**Reading a Nanobody Interface: Questions on Subunit O**

The surface to picture is a patch of helix, loop and strand. It offers a binder small residues such as glycine and alanine, an exposed leucine, a tryptophan with a histidine nearby, and two charged handholds, one acidic and one basic. It belongs to NAD(P)H-quinone oxidoreductase subunit O from Cyanobacteria bacterium K_Offshore_surface_m2_239, and the binder laid over it is a nanobody. Every structure here is a computer model, and every verdict on binding is a prediction made by scoring such models, not a laboratory measurement.

Target sequence: MADFSVSLKKGSLVRLNPEAYRGSLEAGASDAEVPAYVLEGPGDILLVKGEHAQIRWRRPVPDVWLRLDQLQPWQP

Starting binder sequence: EVQLLESGGGLVQAGDSLRLSCAASGRTFSIGAMGWFRQAPGKEREFVAAINRRGGRTYYADSVKGRFTISRDNAKNTVYLQMNSLKPEDTAIYYCAAMRKGRVAAFSSENNYNYWGQGTQVTVSS

The two are predicted to dock like this:
């Protein structure tokens, strides 16, 4: 999944990029399998700070900060 | 509820070593990853190191890699930061932090950590 020249910013809809996540620090440290709602999306980017974005998943779960380089645009 | 208490800070000279400890108490079975952050005067708090729940995976900021070692003793609910070859640039308040287990979350983002200690001062003089 190549970069589509779309910047991830506040308001963007995203999902986890599973190829970027595999082998990452976060994958190596996770004690659970990645939930379907994270893999499928969408999640809303609420804020961007540095290399991180705050994500609100469309589920009743707490907001979470994820790395921008582990996210990709959500496609219906 | 989880409480974290750091210890082991102090004043040392460049090149010295220092070992920080962080004891967790309360409902510690809910703790997942743990980490250390630091904040120098006038700077934002930055990630230093993290260790996963079981202790087999460790992660370091580039500025400390090769000099600092994080470890944990789950029987004692304690995480450690061994700091070798200390530099004046390592001067900061060091904070222990913990996440709840079962999350897909960036370890380098302080905002994902649910529990925080009060901090311990490390001062490295030349």

Residue numbers count straight along each chain as shown, not by an antibody numbering scheme. In the starting model, the binder's third loop (CDR3) does most of the work. Its Ala106 pairs backbone to backbone with the target's Trp65, its Asn112 side chain hydrogen-bonds to the backbone of Trp65, and its Val104 sits against the target's Tyr21 and Val34. The second loop (CDR2) covers the target's Leu25, Gly28 and Ala29 through Asn52, Arg57 and Tyr59. Framework residue Glu44 forms a salt bridge with the target's Lys49.

In each question, the reference is the best design so far.

1. Is S109P + N111Y an upgrade over the reference for predicted binding? Yes, it's an upgrade, and this mutant becomes the reference. Both positions are in CDR3. Pro109 keeps the contacts Ser109 had with the target's His52 and Trp65, while Tyr111 takes over from Asn111 against Trp65. Nearby, Phe107 and Ser108 lose hydrogen bonds to Glu26 and His52, and Arg53 gains contact with Asp31. A likely reason for the gain is that an aromatic ring suits Trp65 better than a small polar side chain does, though the two changes are not separated.

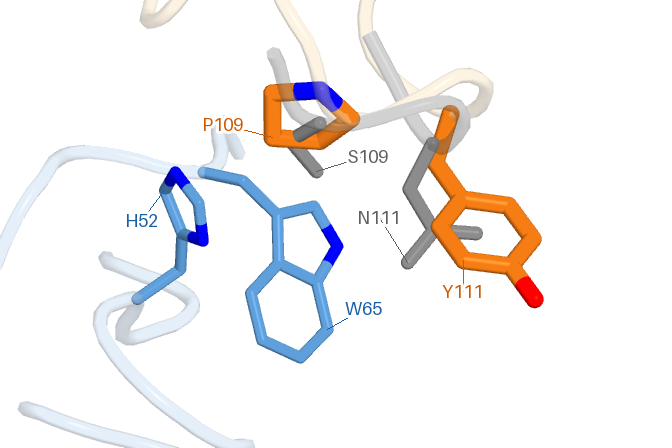
Close-up of S109P + N111Y near the target's His52 and Trp65, with the old side chains in gray, the new ones in orange and the target's residues in blue. Each close-up shows one of several predicted models, with close polar atoms joined by dashes; the description keeps to bonds found in a majority of the models.

2. Determine whether predicted binding rises after R53L + P109L + Y111F. No, it falls, so the reference stays. In CDR2, Arg53 holds the target's Asp31 by a salt bridge; Leu53 still touches Asp31 and bonds to it through its own backbone, but has no charge to offer. In CDR3, Leu109 and Phe111 keep the contacts of the residues they replace, with His52 and Trp65. Tyr59 also loses its hydrogen bond to the backbone of Gly28. The lost charge pair may contribute, but three changes arrive together and none can be blamed alone.

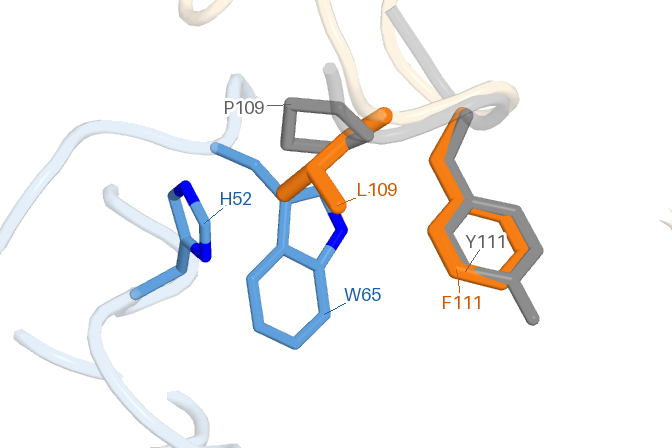
Close-up of P109L + Y111F, with the target's His52 and Trp65.

3. Does F107I + N112I compromise predicted binding relative to the reference? Yes, it compromises it badly, and the reference stands. Before the changes, Phe107 lies against the target's Leu25 and Glu26, and Asn112 both touches Trp65 and hydrogen-bonds to its backbone. Afterwards the model finds no placement it can trust, so there are no new contacts to read. One inference is that isoleucine, having no polar group in its side chain, cannot replace the bond Asn112 makes. How much of the damage comes from position 107 remains open.

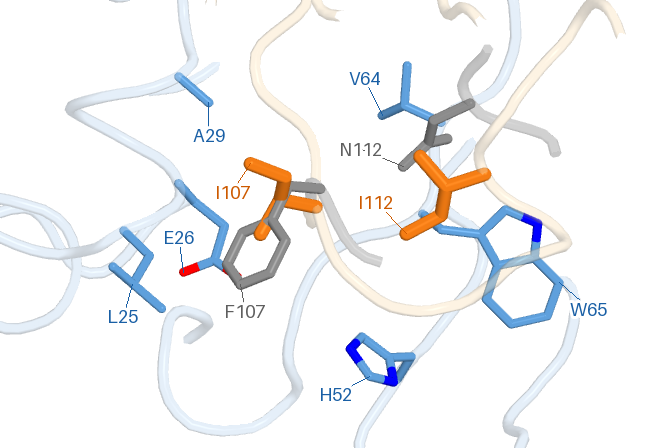
Close-up of F107I + N112I, with the target's Leu25, Glu26, Ala29, His52, Val64 and Trp65.

4. Before I put R57K + N112D on the order sheet, tell me: does it hurt predicted binding to the target? Yes, binding is expected to suffer heavily, and the reference is unchanged. Arg57, in CDR2, rests on the target's Gly28, and Asn112, in CDR3, holds the backbone of Trp65. With Lys57 and Asp112 the model again fails to settle on a reliable pose. Aspartate is close to asparagine in size but carries a negative charge, which may be what this spot rejects. The lysine came along too, so that is only a suspicion.

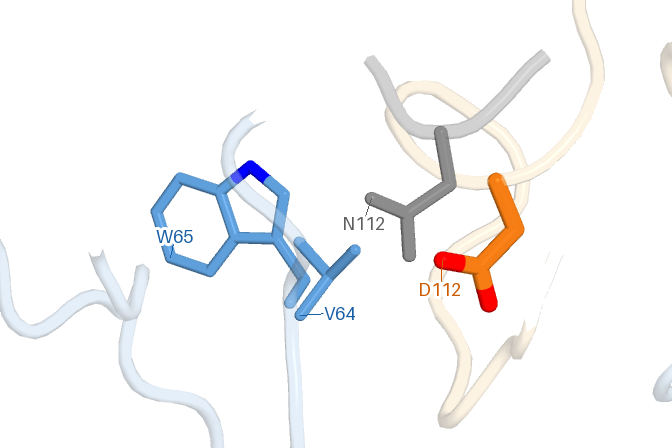
Close-up of N112D, with the target's Val64 and Trp65.

5. Does N112F help or hurt predicted binding? Hurts, and by a large margin; the reference stays. This time position 112 changes alone, so the result belongs to it. Asn112 touches Trp65 and hydrogen-bonds to its backbone. Phe112 touches both His52 and Trp65, but that hydrogen bond is gone. The whole pose shifts, and Asn52 and Tyr59 lose their hydrogen bonds to the target's backbone at Gly28 and Ala29. The likely reason is that a bulky, nonpolar ring cannot do the job of a small polar side chain here, even beside a tryptophan.

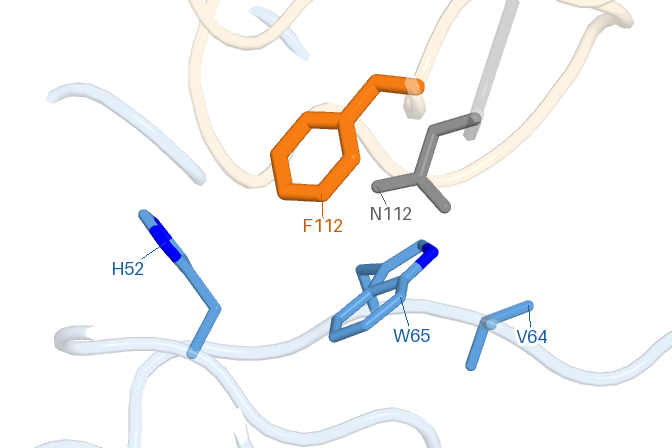
Close-up of N112F, with the target's His52, Val64 and Trp65.

6. Does R103I + Y111F impair the predicted binding of this binder to the target? No, it improves it, and this mutant becomes the reference. Both positions are in CDR3. Arg103 is busy beforehand: it bonds through its backbone to the target's Ser30, through its side chain to the backbone of Pro62 and Asp63, and lies against Val64. Ile103 only grazes Ser30 and Val64, and Phe111 touches Trp65 more lightly than Tyr111 did. Ala105 picks up contact with Val64. The contacts do not explain the gain, since more are lost than won, and the two changes are not separated.

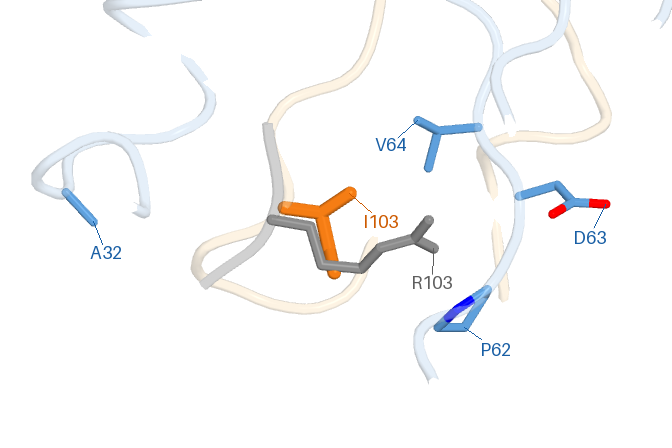
Close-up of R103I, with the target's Ala32, Pro62, Asp63 and Val64.

7. Is R53W + P109F an upgrade over the reference for predicted binding? No, it's a downgrade, and a large one; the reference stays. Trp53 still touches the target's Asp31 but gives up the salt bridge Arg53 made with it. Phe109 keeps Pro109's contacts with His52 and Trp65 and adds Lys49. So position 109 gains a contact while the mutant does far worse. The lost charge pair is one possible cause, but the contacts cannot divide the blame between the two changes.

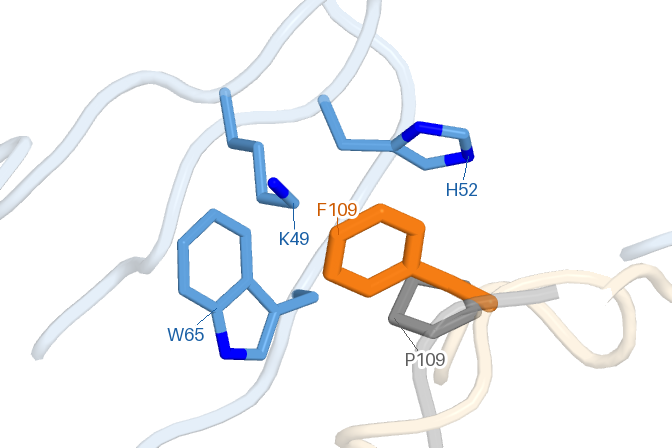
Close-up of P109F, with the target's Lys49, His52 and Trp65.

8. Determine whether predicted binding rises after V104L. No, it falls, and the reference is kept. Val104, in CDR3, sits against the target's Tyr21 and Val34. Leu104 touches both and reaches Leu66 as well, so on paper it has more contact, not less. Both side chains are nonpolar, which leaves size as the plain difference: the larger leucine probably fits this pocket of neighbors less comfortably. Because the change is made alone, the fall is its own.

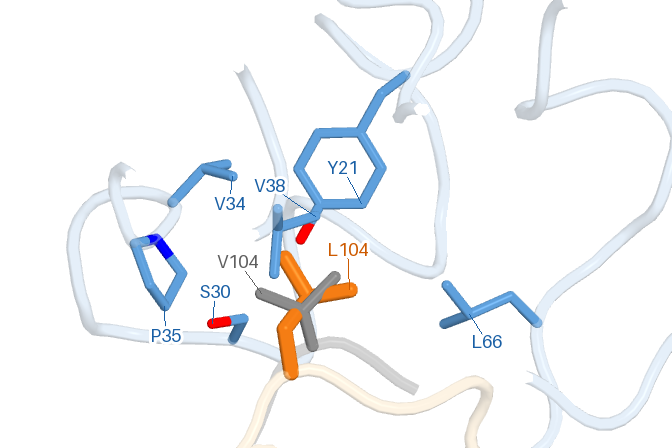
Close-up of V104L, with the target's Tyr21, Ser30, Val34, Pro35, Val38 and Leu66.

9. Does Y113L compromise predicted binding relative to the reference? No, it's an improvement, and this mutant becomes the reference. Neither Tyr113 nor Leu113, near the end of CDR3, has a steady contact with the target, so any effect must be indirect. Elsewhere, Ala33 now meets the target's Ala29, Phe47 meets Leu25, and Arg53 bonds to Asp31 through its backbone. In exchange, Asn52 loses its bond to the backbone of Gly28, and Pro109 drops away from His52 and Trp65. The contacts move in both directions and do not settle why the mutant does better.

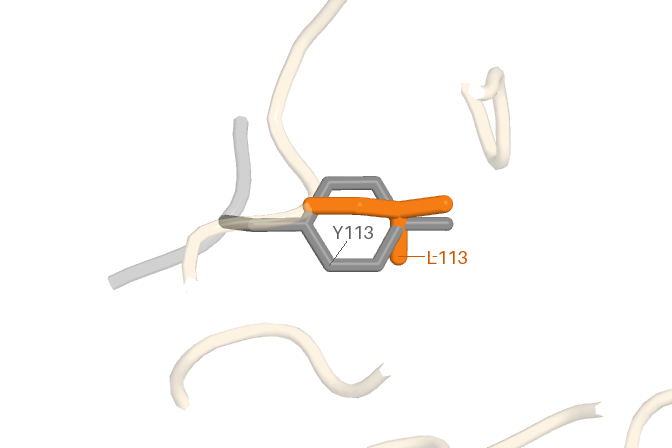
Close-up of Y113L, where no target residue is close enough to be drawn.

10. Before I put N52S + R54N + Y59M on the order sheet, tell me: does it hurt predicted binding to the target? Yes, binding is expected to suffer, so the reference stays. All three positions are in CDR2. Asn52 hydrogen-bonds to Asp31 and to the backbone of Ser30, while Ser52 merely brushes that area. Asn54 also touches Asp31 more weakly than Arg54 did. Met59 keeps Leu25 but trades Ser24 for Gly28. Salt bridges from Arg53 to Asp31 and from Glu110 to Lys49 disappear too. Shorter side chains at 52 and 54 probably reach less of the target, though no single change is isolated.

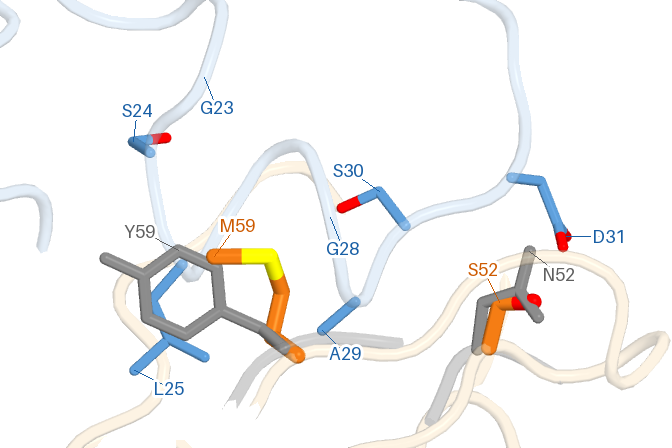
Close-up of N52S + Y59M, with the target's Gly23, Ser24, Leu25, Gly28, Ala29, Ser30 and Asp31.

11. Does R100E help or hurt predicted binding? Neither; the mutant comes out about level, and the reference is retained. Position 100 is in CDR3, but neither Arg100 nor Glu100 keeps a steady contact with the target. The one recorded difference is that Ile103 no longer rests against Val64. Reversing a charge is a drastic change on paper, yet it probably matters little here because the side chain has no partner on the target.

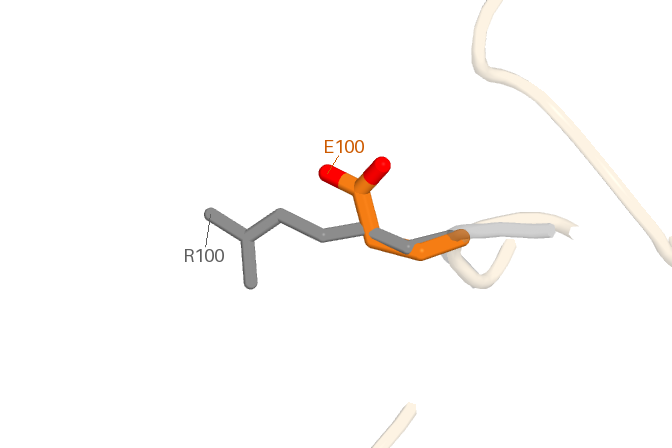
Close-up of R100E, where no target residue is close enough to be drawn.

12. Does M99I + R100E impair the predicted binding of this binder to the target? Yes, it is impaired, and the reference stays. Met99 has no steady contact, while Ile99 just grazes the target's Ala29; Glu100 remains without a partner. In CDR2, Asn52 loses touch with Ala29, Arg53 loses its backbone bond to Asp31, and Arg57 loses its side-chain bond to the backbone of Ala27. Since R100E alone is about neutral, adding M99I to it appears to be the costly step. The weakened CDR2 contacts fit that reading without proving it.

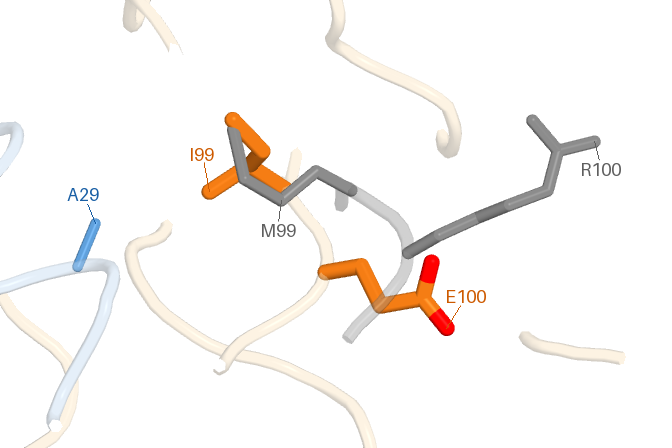
Close-up of M99I + R100E, with the target's Ala29.

13. Is Y59H an upgrade over the reference for predicted binding? No, it's a sideways move, and the reference is unchanged. Tyr59, in CDR2, lies against the target's Ser24 and Leu25; His59 keeps Leu25 and lets go of Ser24. Phe107 gains contact with Ala29, while Arg53 loses its backbone bond to Asp31. Histidine is smaller and more polar than tyrosine but still aromatic, which may be enough to hold the place beside Leu25.

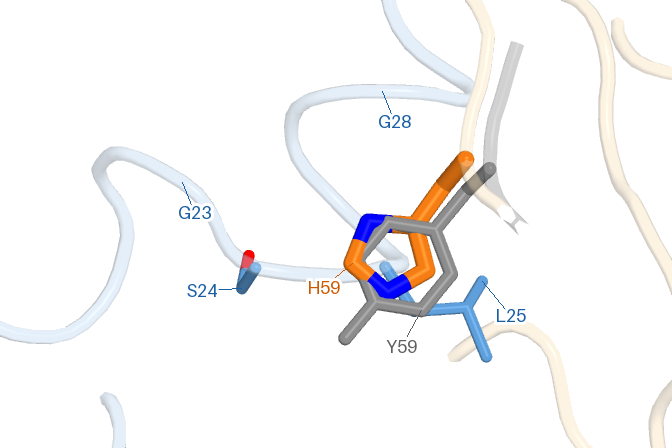
Close-up of Y59H, with the target's Gly23, Ser24, Leu25 and Gly28.

14. Determine whether predicted binding rises after R53W + M99I + R100E. Yes, it rises, and this mutant becomes the reference. Arg53 gives up its salt bridge with Asp31, and Trp53 has no steady contact in its place. Ile99 and Glu100 lightly touch Ala29. Asn52 now hydrogen-bonds to the backbone of Leu25 and lies on Gly28, and Ala50 meets Leu25; the contacts of Asn52 with Ala29, Arg57 with the backbone of Ala27 and Ile103 with Val64 are lost. M99I + R100E without R53W does worse against the same reference, so the tryptophan makes the difference in this company. Why it does is not clear from the contacts.

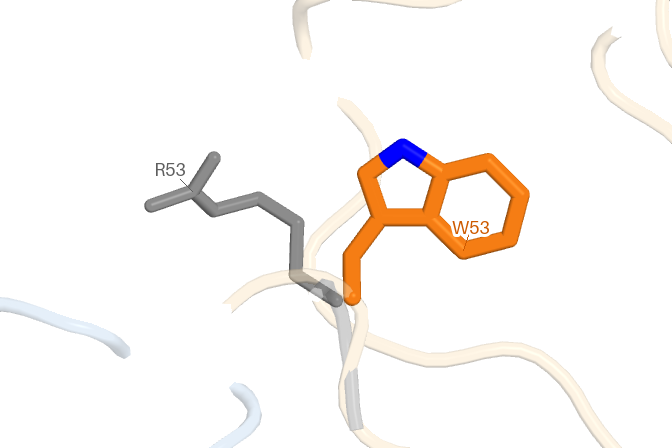
Close-up of R53W, with the old binder laid onto the new pose and no target residue close enough to be drawn.

15. Does I103T + A105P compromise predicted binding relative to the reference? Yes, severely, and the reference holds. Ile103 bonds to the target's Ser30 through its backbone, and Ala105 lightly touches Glu26, Val64, Trp65 and Leu66. With Thr103 and Pro105 the model offers no dependable pose. Proline makes a backbone more rigid, which may not suit the middle of this loop, but threonine is also more polar than isoleucine, and the two changes are not told apart.

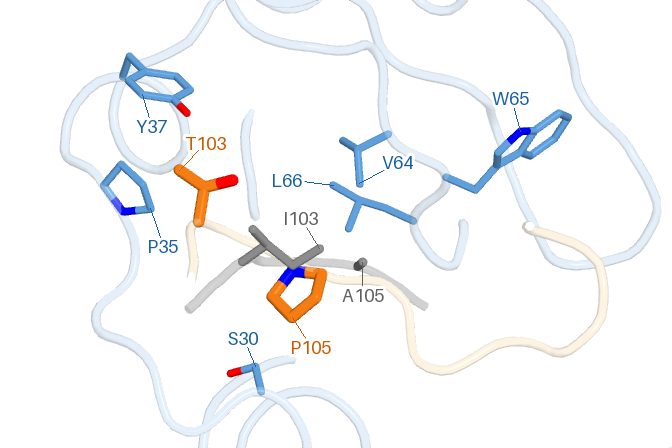
Close-up of I103T + A105P, with the target's Ser30, Pro35, Tyr37, Val64, Trp65 and Leu66.

16. Before I put I103R + A106S on the order sheet, tell me: does it hurt predicted binding to the target? Yes, binding is expected to suffer badly, and the reference stays. Arg103 keeps the backbone bond to Ser30. Ser106 keeps the backbone pairing with Trp65 and the contact with Leu66, and even adds hydrogen bonds to His52 and to the backbone of Trp65. Yet Asn52 and Tyr59 lose their bonds to the backbone of Leu25, and Val104 leaves Leu66. The losses fit the result, but they do not show which change causes them.

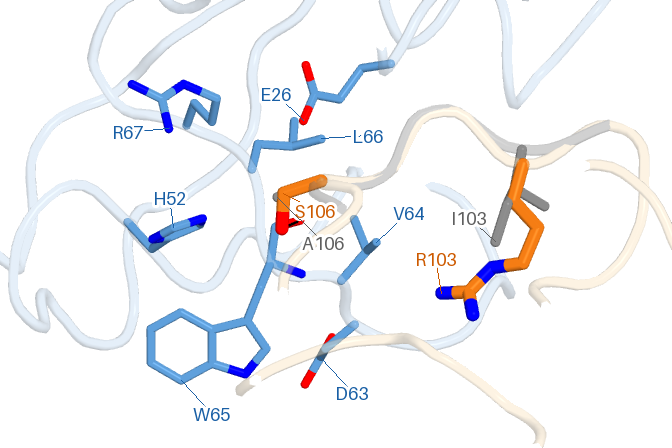
Close-up of I103R + A106S, with the target's Glu26, His52, Asp63, Val64, Trp65, Leu66 and Arg67.

The best design overall is therefore the mutant from question 14. It carries R53W, M99I, R100E, R103I, S109P, N111F and Y113L relative to the start, and it is predicted to bind far better than the starting binder.

Final binder sequence: EVQLLESGGGLVQAGDSLRLSCAASGRTFSIGAMGWFRQAPGKEREFVAAINWRGGRTYYADSVKGRFTISRDNAKNTVYLQMNSLKPEDTAIYYCAAIEKGIVAAFSPEFNLNYWGQGTQVTVSS

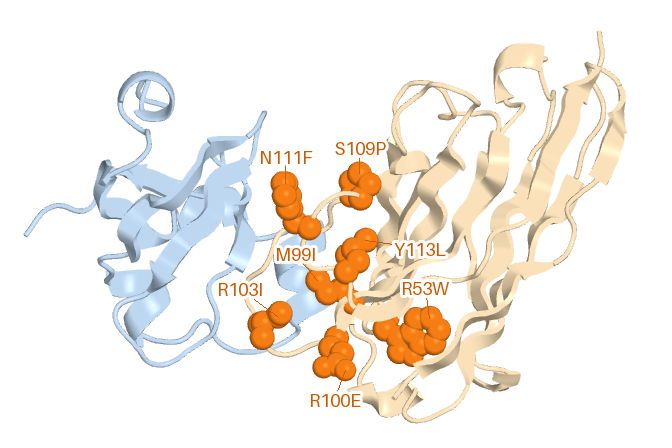
The whole final complex, with the target in pale blue, the binder in pale orange and the side chains that differ from the start as orange spheres.

What does this target want from a binder? Around Trp65, the predictions favor a division of labor. Position 112 should stay asparagine, whose side chain holds the backbone of Trp65: phenylalanine alone does far worse, and isoleucine and aspartate fail in pairs. Position 111 favors an aromatic residue, since both tyrosine and phenylalanine appear in improved mutants. Proline at 109 is the safest choice, though leucine and phenylalanine were tried there only alongside other changes.

At Leu25 and its small neighbors, the predictions favor aromatic and compact nonpolar residues, with Phe47, Ala50, Tyr59 and Phe107 all touching Leu25 in the final model. Histidine at 59 is about as good as tyrosine. Asn52 adds a bond to the backbone of Leu25. Beside Tyr21, Val38 and Leu66, valine at 104 is preferred to the larger leucine. Isoleucine at 103 is favored with less certainty, because every change there came with a partner.

For the charged handholds, an acidic residue suits Lys49, as Glu110 shows, and a basic one suits Asp31. In the final model Arg54 fills that second role, so Arg53 can be given up, at least when Ile99 and Glu100 are present.

What should be avoided is bulk or charge at 112, and any habit of judging a change by its contacts alone. Leu104 gains a contact and does worse; Leu113 touches nothing and does better. Changes also depend on their company: R53W belongs to one mutant that fares far worse and to another that becomes the best.